The target is small ribosomal subunit protein uS17 from the TACK group, possibly just one domain of it.

Target sequence: MSLRKLPDYIVRDVNPPSSECNDKNCPWHGKINLRKGILEGEVISTKMTGTVTVLVEYLLYSKKYNRYERRRSKIHAHLPPCITVKEGDKVRIAEVRRLAKTVSHVVVGTLSKQS

Starting antibody Fv, numbered sequentially along each chain: VH: QVQLQESGPGLVAPSQSLSITCTVSGFSLINSGDNWVRQPPGKGLEWLGMIDSDDFTEYNSALKSRLSISKDNSKSQVFLKMNSLHTDDTARYYCAREYFSNMAYWGQGTTVTVSS VL: DIVLTQSPASLSASVGETVTITCRASGNIDHLLAWYQQKQGKSPQLLVYYASILEDGVPSRFSGSGSGTQYSLKINSLQPDDFGSYYCQHYDSDPTFGGGTKLEIK

Computed backbone of the complex, before any changes:
Amino acid sequence: MSLRKLPDYIVRDVNPPSSECNDKNCPWHGKINLRKGILEGEVISTKMTGTVTVLVEYLLYSKKYNRYERRRSKIHAHLPPCITVKEGDKVRIAEVRRLAKTVSHVVVGTLSKQS
Amino acid sequence: QVQLQESGPGLVAPSQSLSITCTVSGFSLINSGDNWVRQPPGKGLEWLGMIDSDDFTEYNSALKSRLSISKDNSKSQVFLKMNSLHTDDTARYYCAREYFSNMAYWGQGTTVTVSS
Amino acid sequence: DIVLTQSPASLSASVGETVTITCRASGNIDHLLAWYQQKQGKSPQLLVYYASILEDGVPSRFSGSGSGTQYSLKINSLQPDDFGSYYCQHYDSDPTFGGGTKLEIK
């Protein structure tokens, strides 16, 4: 089992996987292509097997106030078995091809706080 | 560790402008923001505005015409400016850094008194 | 703009008691609510976010709950260090604080 070498902007401050896995959709152990859509967010649900719900921030234009506003939305991301997360964890996710109707991202790993 | 320290003028006359500097050290994430919050004596917290890592700013709508938030990344400083001060602007002024969406890191605050 | 109404404005309780503080939003905020504690003379500290997730280092006797427009913070088995002021805050667009709840020792 070999780890992929991933670009620094993807792995900076990311905790490495805690185990090995055979998941073809794992960014570390599989061969899935990671797109440039890199996001960071908070895990708010781990209830679905193999998938986590991540809360991310974006800007939305408001016609009522004629300005951009910060909004949050939920993204479902594939969770490789080699990565352990819980609600409240901060994670980096990467855009990939559509893996399921509502899943187009994969968890790269948990973010470590600045040391 | 993320650390924040506010520095302000202490005493300011009405109708003048307030300028406060927040010096911030430590990690800042993309989409993270530095916020300004004030607290008048014996009263609650009031959010004033924020500036994020991409220079996007957002202001309390009731105060927007008097507020300006800017930063100098080379000095790791965030600035609050408030024009046309009233005695009601007397408060302790805090800067606070977001860890993701929530103000997880706060400075000690600096007291500004608006009085003639 | 979302208005947050906290209740009660002040509360007296004894060490060991369990208290609940409420926060009502003027519109649905879909769990985008945080709770802060401010001890006398100190800066605020984050306790809870996304309505129910505890910040790291916060004792488990604190718990947040709620959905839609109705949210609460519960403090089980009050300790001397828990007295102070508590603020709710929604943190989507146009973030605002509630008016606060002062928790005093009886």

All structures and binding effects described here come from computation, not from measurement.

The first candidate, VH Asp54Val, scores above the starting design and becomes the reference. Neither the aspartate nor the valine at this CDR-H2 position holds a steady contact with the target. The one gain lies elsewhere, where VH Leu29 now rests against target Lys113. Exchanging a charge for a small branched side chain may alter how the neighbouring loops settle, but the contacts offer no direct explanation.

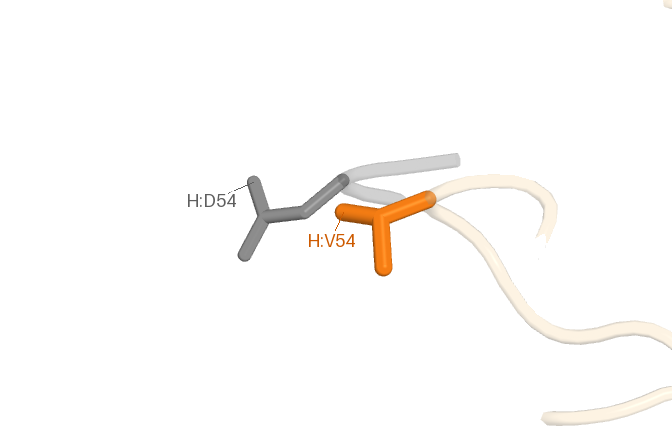
VH Asp54Val, with the old side chain in gray and the new one in orange; target residues, blue in these close-ups, are too distant to appear here. Each close-up shows one of several predicted models, with close polar atoms joined by dashes; the discussion ignores those that don't recur across predictions.

VL Ile53Asn is predicted to be severely damaging. In the reference, this CDR-L2 isoleucine lies against target Ile44 and Glu87, whereas with asparagine the antibody cannot be placed on the target with confidence. Asparagine is similar in size, but its amide needs hydrogen-bond partners, so it is probably a poor replacement for a hydrocarbon beside the target's isoleucine.

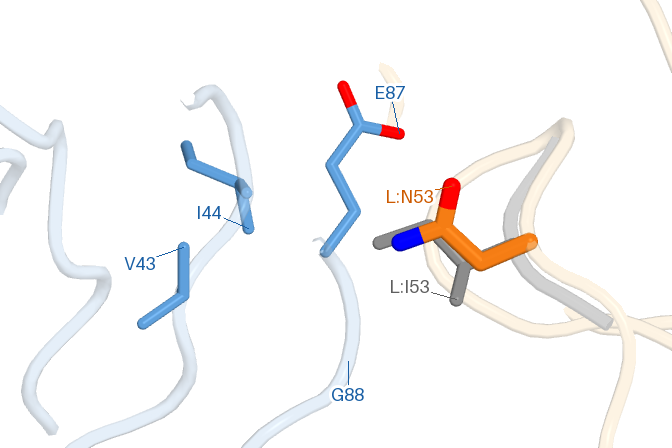
VL Ile53Asn, overlaid on the reference pose near target Val43, Ile44, Glu87 and Gly88.

With VH Phe27Gln/Ile30Arg, the modelled interface deteriorates sharply. Both positions are in CDR-H1, where VH Phe27 leans on target Lys113 and Gln114, and VH Ile30 on target Glu40 and Leu111. An arginine near a glutamate might look attractive, but no reliable pose emerges to show such a pairing. Two hydrophobic side chains become polar at once, and the blame cannot be divided between them.

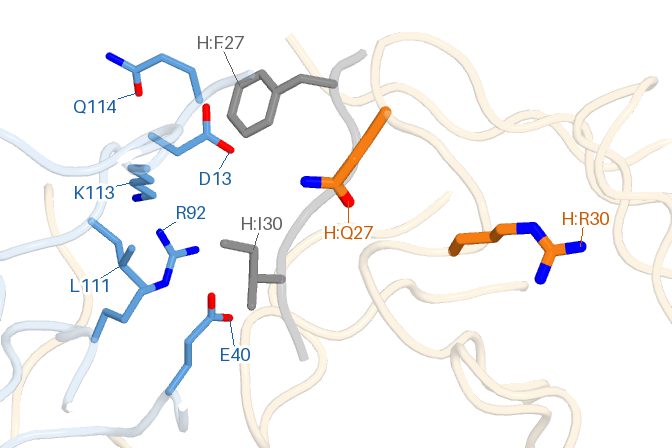
VH Phe27Gln/Ile30Arg, with target Asp13, Glu40, Arg92, Leu111, Lys113 and Gln114.

VH Phe27Asp, on its own, scores far below the reference. The ring's contacts with target Lys113 and Gln114 give way to an uncertain placement of the whole antibody. Lysine and glutamine both have methylene groups beneath their polar tips, and a nonpolar side chain can cover these. That seems to be what matters here, since offering a negative charge near the lysine does not compensate.

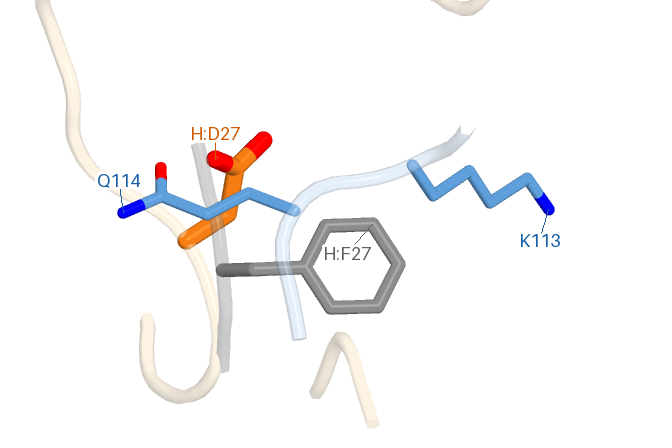
VH Phe27Asp, overlaid on the reference pose beside target Lys113 and Gln114.

For VH Phe56Asp, the prediction is heavy damage. The CDR-H2 phenylalanine spans target Leu59, Tyr68 and Arg70, and the aspartate replaces this with a hydrogen bond to the backbone of target Tyr68. The pose shifts, bringing VH Val54 onto target Leu59 and letting VH Ser101 hydrogen-bond to target Glu57. Meanwhile VH Phe27 and VH Leu29 lose target Lys113, and VH Ile30 loses target Leu111. The new contacts appear to be poor payment for a broad hydrophobic patch and the disturbance to CDR-H1.

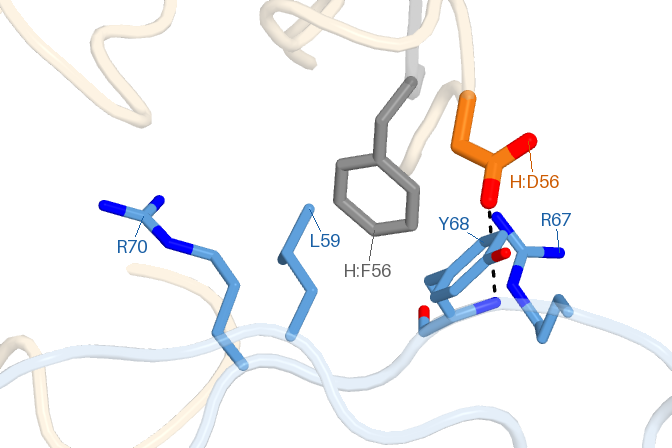
VH Phe56Asp, with target Leu59, Arg67, Tyr68 and Arg70.

Next comes VL Tyr91Phe, which scores far below the reference. This CDR-L3 tyrosine sits against target Arg72 and hydrogen-bonds to it through its own backbone; the mutant has no dependable pose. Phenylalanine keeps both the ring and the backbone, so the contacts do not account for the result. The hydroxyl may help organize the antibody's own loops, though that is conjecture.

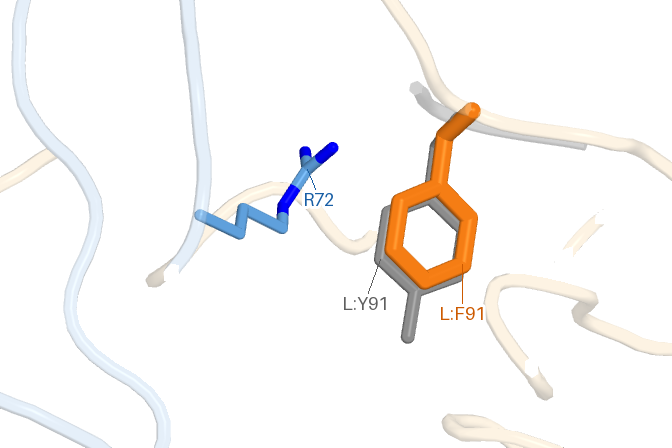
VL Tyr91Phe, beside target Arg72.

The modelled interface improves with VH Asp52Tyr/VL Asp92Tyr, and this candidate becomes the reference. In CDR-H2, VH Asp52 has no lasting target contact, while the tyrosine reaches target Leu59. In CDR-L3, VL Asp92 gives up a salt bridge with target Arg72 for a tyrosine that only grazes it. VH Ser101 also switches its hydrogen bond from target Arg72 to target Glu57. Extra coverage of the leucine is a plausible source of the gain, but neither mutation is tested alone. What we can say is that the pair succeeds without that salt bridge.

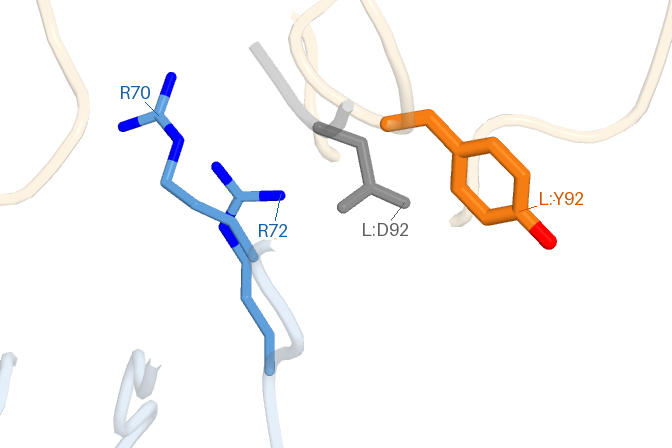
The VL Asp92Tyr mutation of the pair, with target Arg70 and Arg72.

Tried on this new reference, VH Phe56Asp again scores far below it. The phenylalanine still covers target Leu59, Tyr68 and Arg70, and this time the aspartate version yields no trustworthy pose. Having VH Tyr52 on the same leucine apparently does not make the ring at VH position 56 redundant.

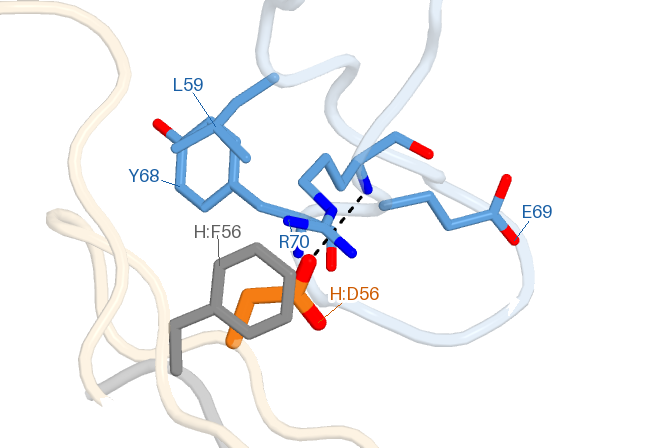
VH Phe56Asp in the VH Tyr52 background, with target Leu59, Tyr68, Glu69 and Arg70.

VH Phe56Asp/VL Glu55Asp is predicted to be damaging, though less drastically. Here the VH aspartate stays against target Leu59 and Tyr68, but the contact with target Arg70 goes, as does the hydrogen bond from VH Ser101 to target Glu57. VL position 55, in CDR-L2, has no steady target contact with either acid, so the contacts leave the milder penalty unexplained. Even when it stays in place, a small charged group seems a poor cover for leucine and tyrosine.

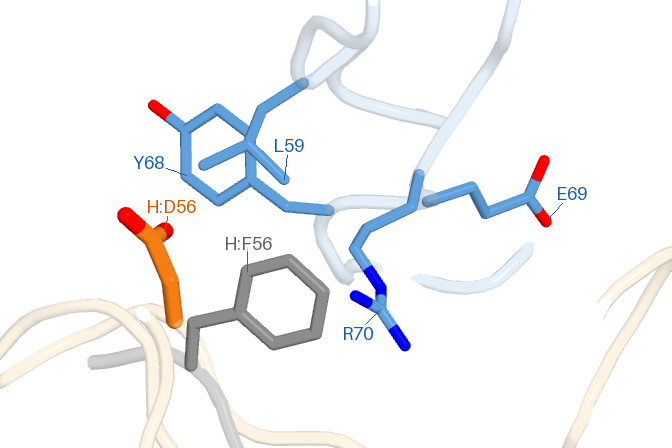
The VH Phe56Asp mutation of the pair, with target Leu59, Tyr68, Glu69 and Arg70.

VH Tyr99Trp is predicted to be advantageous and takes over as the reference. The CDR-H3 tyrosine touches only target Lys90, whereas the larger indole keeps that contact and extends over target Leu111, Ser112 and Lys113. Around it, VH Tyr105 gains contact with target Lys113 and a hydrogen bond to the backbone of target Gln114, and VL Tyr49 meets target Glu42. There are losses too: VH Phe100 leaves target Glu42, VL Ile53 leaves target Ile44, and a salt bridge between VL Asp30 and target Lys74 disappears. The wider ring, well suited to a leucine and the aliphatic stems of two lysines, presumably outweighs them.

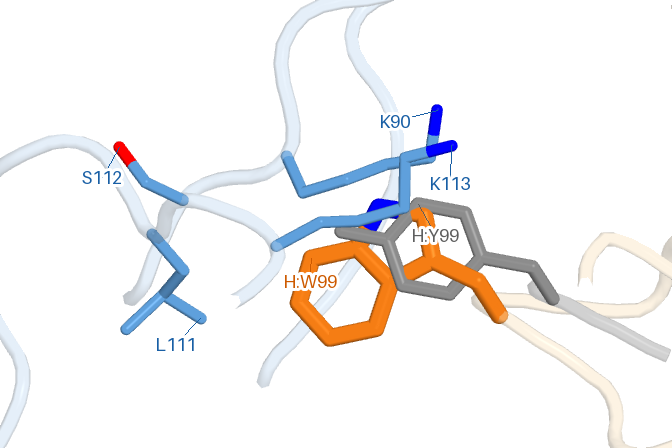
VH Tyr99Trp, with target Lys90, Leu111, Ser112 and Lys113.

The candidate VH Ile30Tyr/VL Tyr50Asp scores far below the reference. VH Ile30 by now only brushes target Asp13 and Leu111, while VL Tyr50, in CDR-L2, covers target Ile44 and Leu55. The mutant adopts a different pose. Its VH Tyr30 lies on target Ile38 and hydrogen-bonds to the backbone of target Tyr9, with its own backbone bonding to target Glu40, and VL Asp50 forms a salt bridge with target Arg72. These bonds belong to another arrangement, so they cannot simply be added to the old interface. Uncovering the two hydrophobic target residues is a likely cost, although either mutation could be responsible.

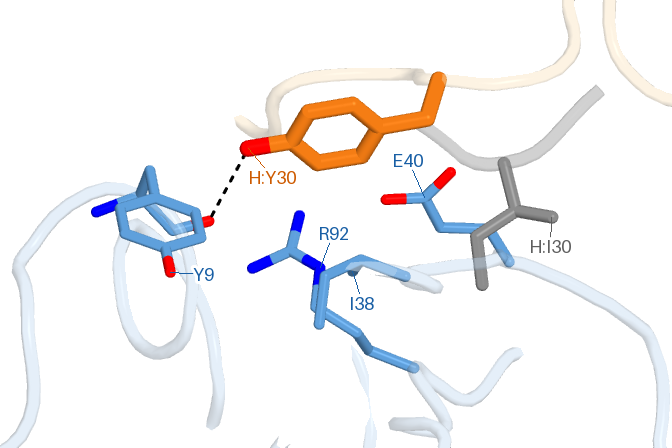
The VH Ile30Tyr mutation of the pair, with the reference overlaid on the candidate's pose near target Tyr9, Ile38, Glu40 and Arg92.

VH Phe27Leu is predicted to be tolerated, scoring level with the reference, and is not carried forward. Leucine keeps the phenylalanine's contact with target Gln114 and adds a hydrogen bond to it from its own backbone, while VH Tyr105 also settles against that glutamine. Set beside the earlier aspartate, this suggests that the position needs nonpolar bulk but can do without aromaticity.

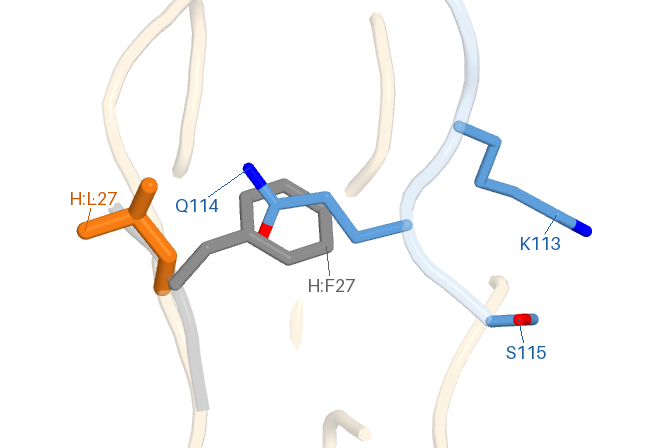
VH Phe27Leu, with target Lys113, Gln114 and Ser115.

With VH Ser101Tyr, the modelled interface neither improves nor deteriorates appreciably, so serine stays. The CDR-H3 serine hydrogen-bonds to target Glu57. Tyrosine lies across target Glu42, Leu55 and Glu57 and bonds to the backbone of the latter two. VH Phe100 also picks up target Leu111, and the salt bridge from VL Asp30 to target Lys74 returns, but VH Tyr52 comes off target Leu59. That loss may offset the gains; more contacts need not mean stronger predicted binding.

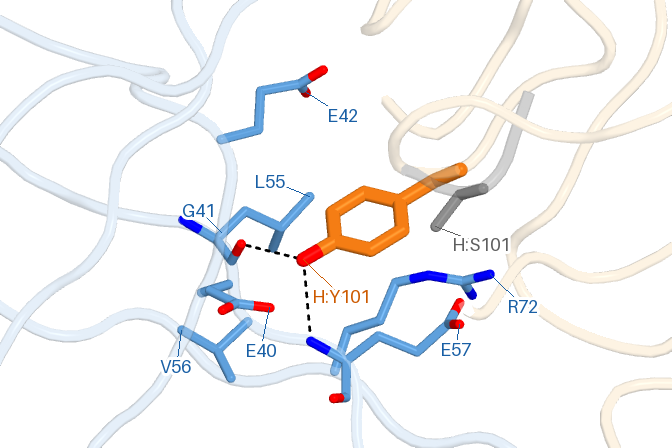
VH Ser101Tyr, with target Glu40, Gly41, Glu42, Leu55, Val56, Glu57 and Arg72.

A large deterioration of the modelled interface follows VL Leu32Pro. The CDR-L1 leucine rests on target Arg72, and proline keeps no steady contact with the target. Its ring folds back onto the main chain, shortening its reach, removing a backbone hydrogen-bond donor and restricting the loop. Either lost packing or a distorted loop could underlie the penalty.

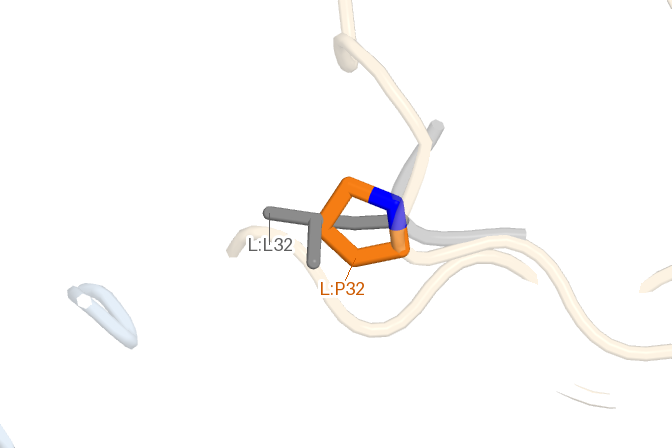
VL Leu32Pro, with the reference overlaid on the candidate's pose and no target residue near enough to draw.

VH Phe56Tyr scores about the same as the reference, which keeps its phenylalanine. Both rings lie against target Leu59 and Tyr68, and the hydroxyl finds no new target partner. Together with the aspartate candidates, this points to the ring surface as the useful feature.

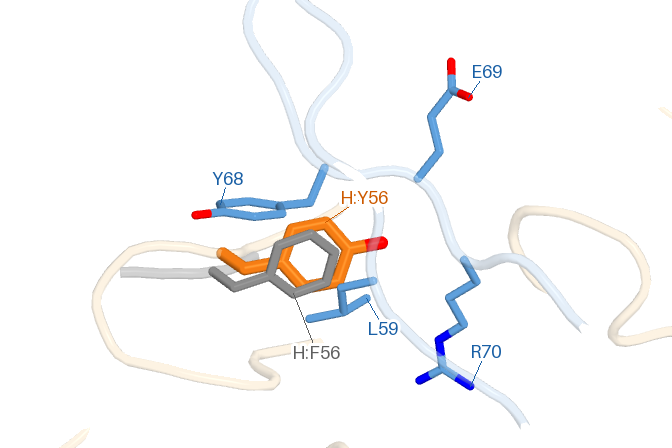
VH Phe56Tyr, with target Leu59, Tyr68, Glu69 and Arg70.

VH Phe100Gly is predicted to be strongly damaging. This CDR-H3 phenylalanine lies over target Glu40, Gly41 and Lys90, while glycine makes only glancing contact with target Glu42, Glu57 and Lys90. VL Tyr49 also loses its contact with target Glu42 and its hydrogen bond to target Lys90. The target's glycine leaves a flat stretch of strand that a ring can approach closely. Removing the ring probably leaves a gap and loosens the loop, with effects that spread to VL.

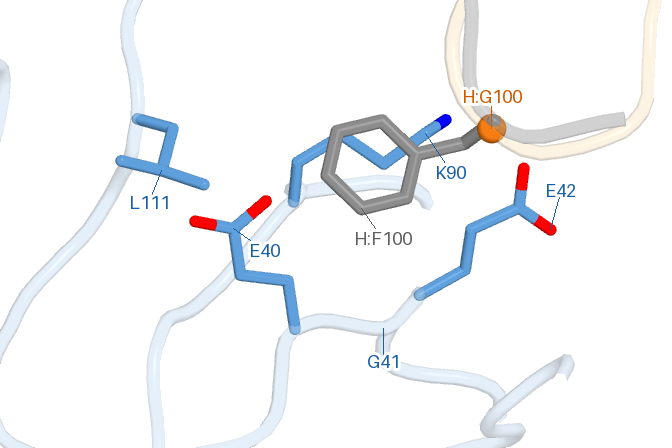
VH Phe100Gly, with target Glu40, Gly41, Glu42, Lys90 and Leu111.

The best design overall is therefore the VH Tyr99Trp candidate, carrying VH Asp52Tyr/Asp54Val/Tyr99Trp and VL Asp92Tyr. It scores far above the start, and its interface is predicted with confidence.

Its sequence is: VH: QVQLQESGPGLVAPSQSLSITCTVSGFSLINSGDNWVRQPPGKGLEWLGMIYSVDFTEYNSALKSRLSISKDNSKSQVFLKMNSLHTDDTARYYCAREWFSNMAYWGQGTTVTVSS VL: DIVLTQSPASLSASVGETVTITCRASGNIDHLLAWYQQKQGKSPQLLVYYASILEDGVPSRFSGSGSGTQYSLKINSLQPDDFGSYYCQHYYSDPTFGGGTKLEIK

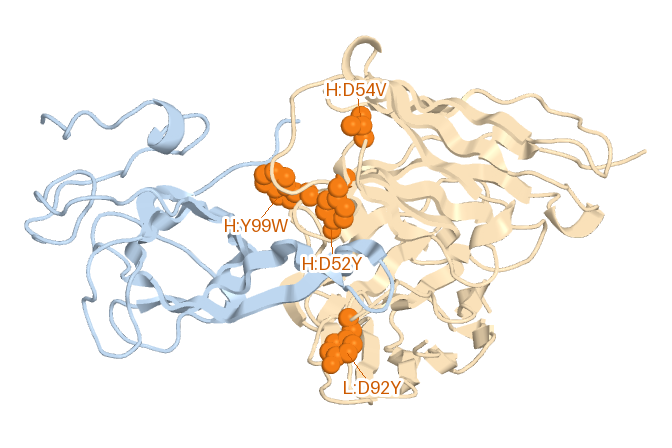
The whole final complex, with the target in pale blue, the antibody in pale orange and the mutated side chains as orange spheres.

For this target, the predictions favor broad nonpolar side chains laid over its strands and over the stems of its long polar residues. In CDR-H3, they favor VH Trp99 across target Lys90 and Leu111 to Lys113, with VH Phe100 over target Glu40 and Gly41. Target Leu59 and Tyr68 suit phenylalanine or tyrosine at VH position 56, with VH Tyr52 alongside, and target Gln114 suits phenylalanine or leucine at VH position 27. In VL, the pattern to keep is Ile53 by target Glu87 and Gly88, Leu32 and Tyr91 at target Arg72, and probably Tyr50 over target Ile44 and Leu55.

Polar contacts complete the model, although their individual worth is mostly untested: VH Glu98 pairs with target Arg70, VL Glu55 with target Lys113, VL Tyr49 with target Gly88 and Lys90, and VH Tyr52 and VH Ser101 with target Glu57. VH position 101 accepts tyrosine equally well. The predictions argue against replacing hydrophobic contact residues with acids or amides, even beside a lysine or arginine, against glycine at VH position 100 or proline at VL position 32, and against removing the hydroxyl of VL Tyr91.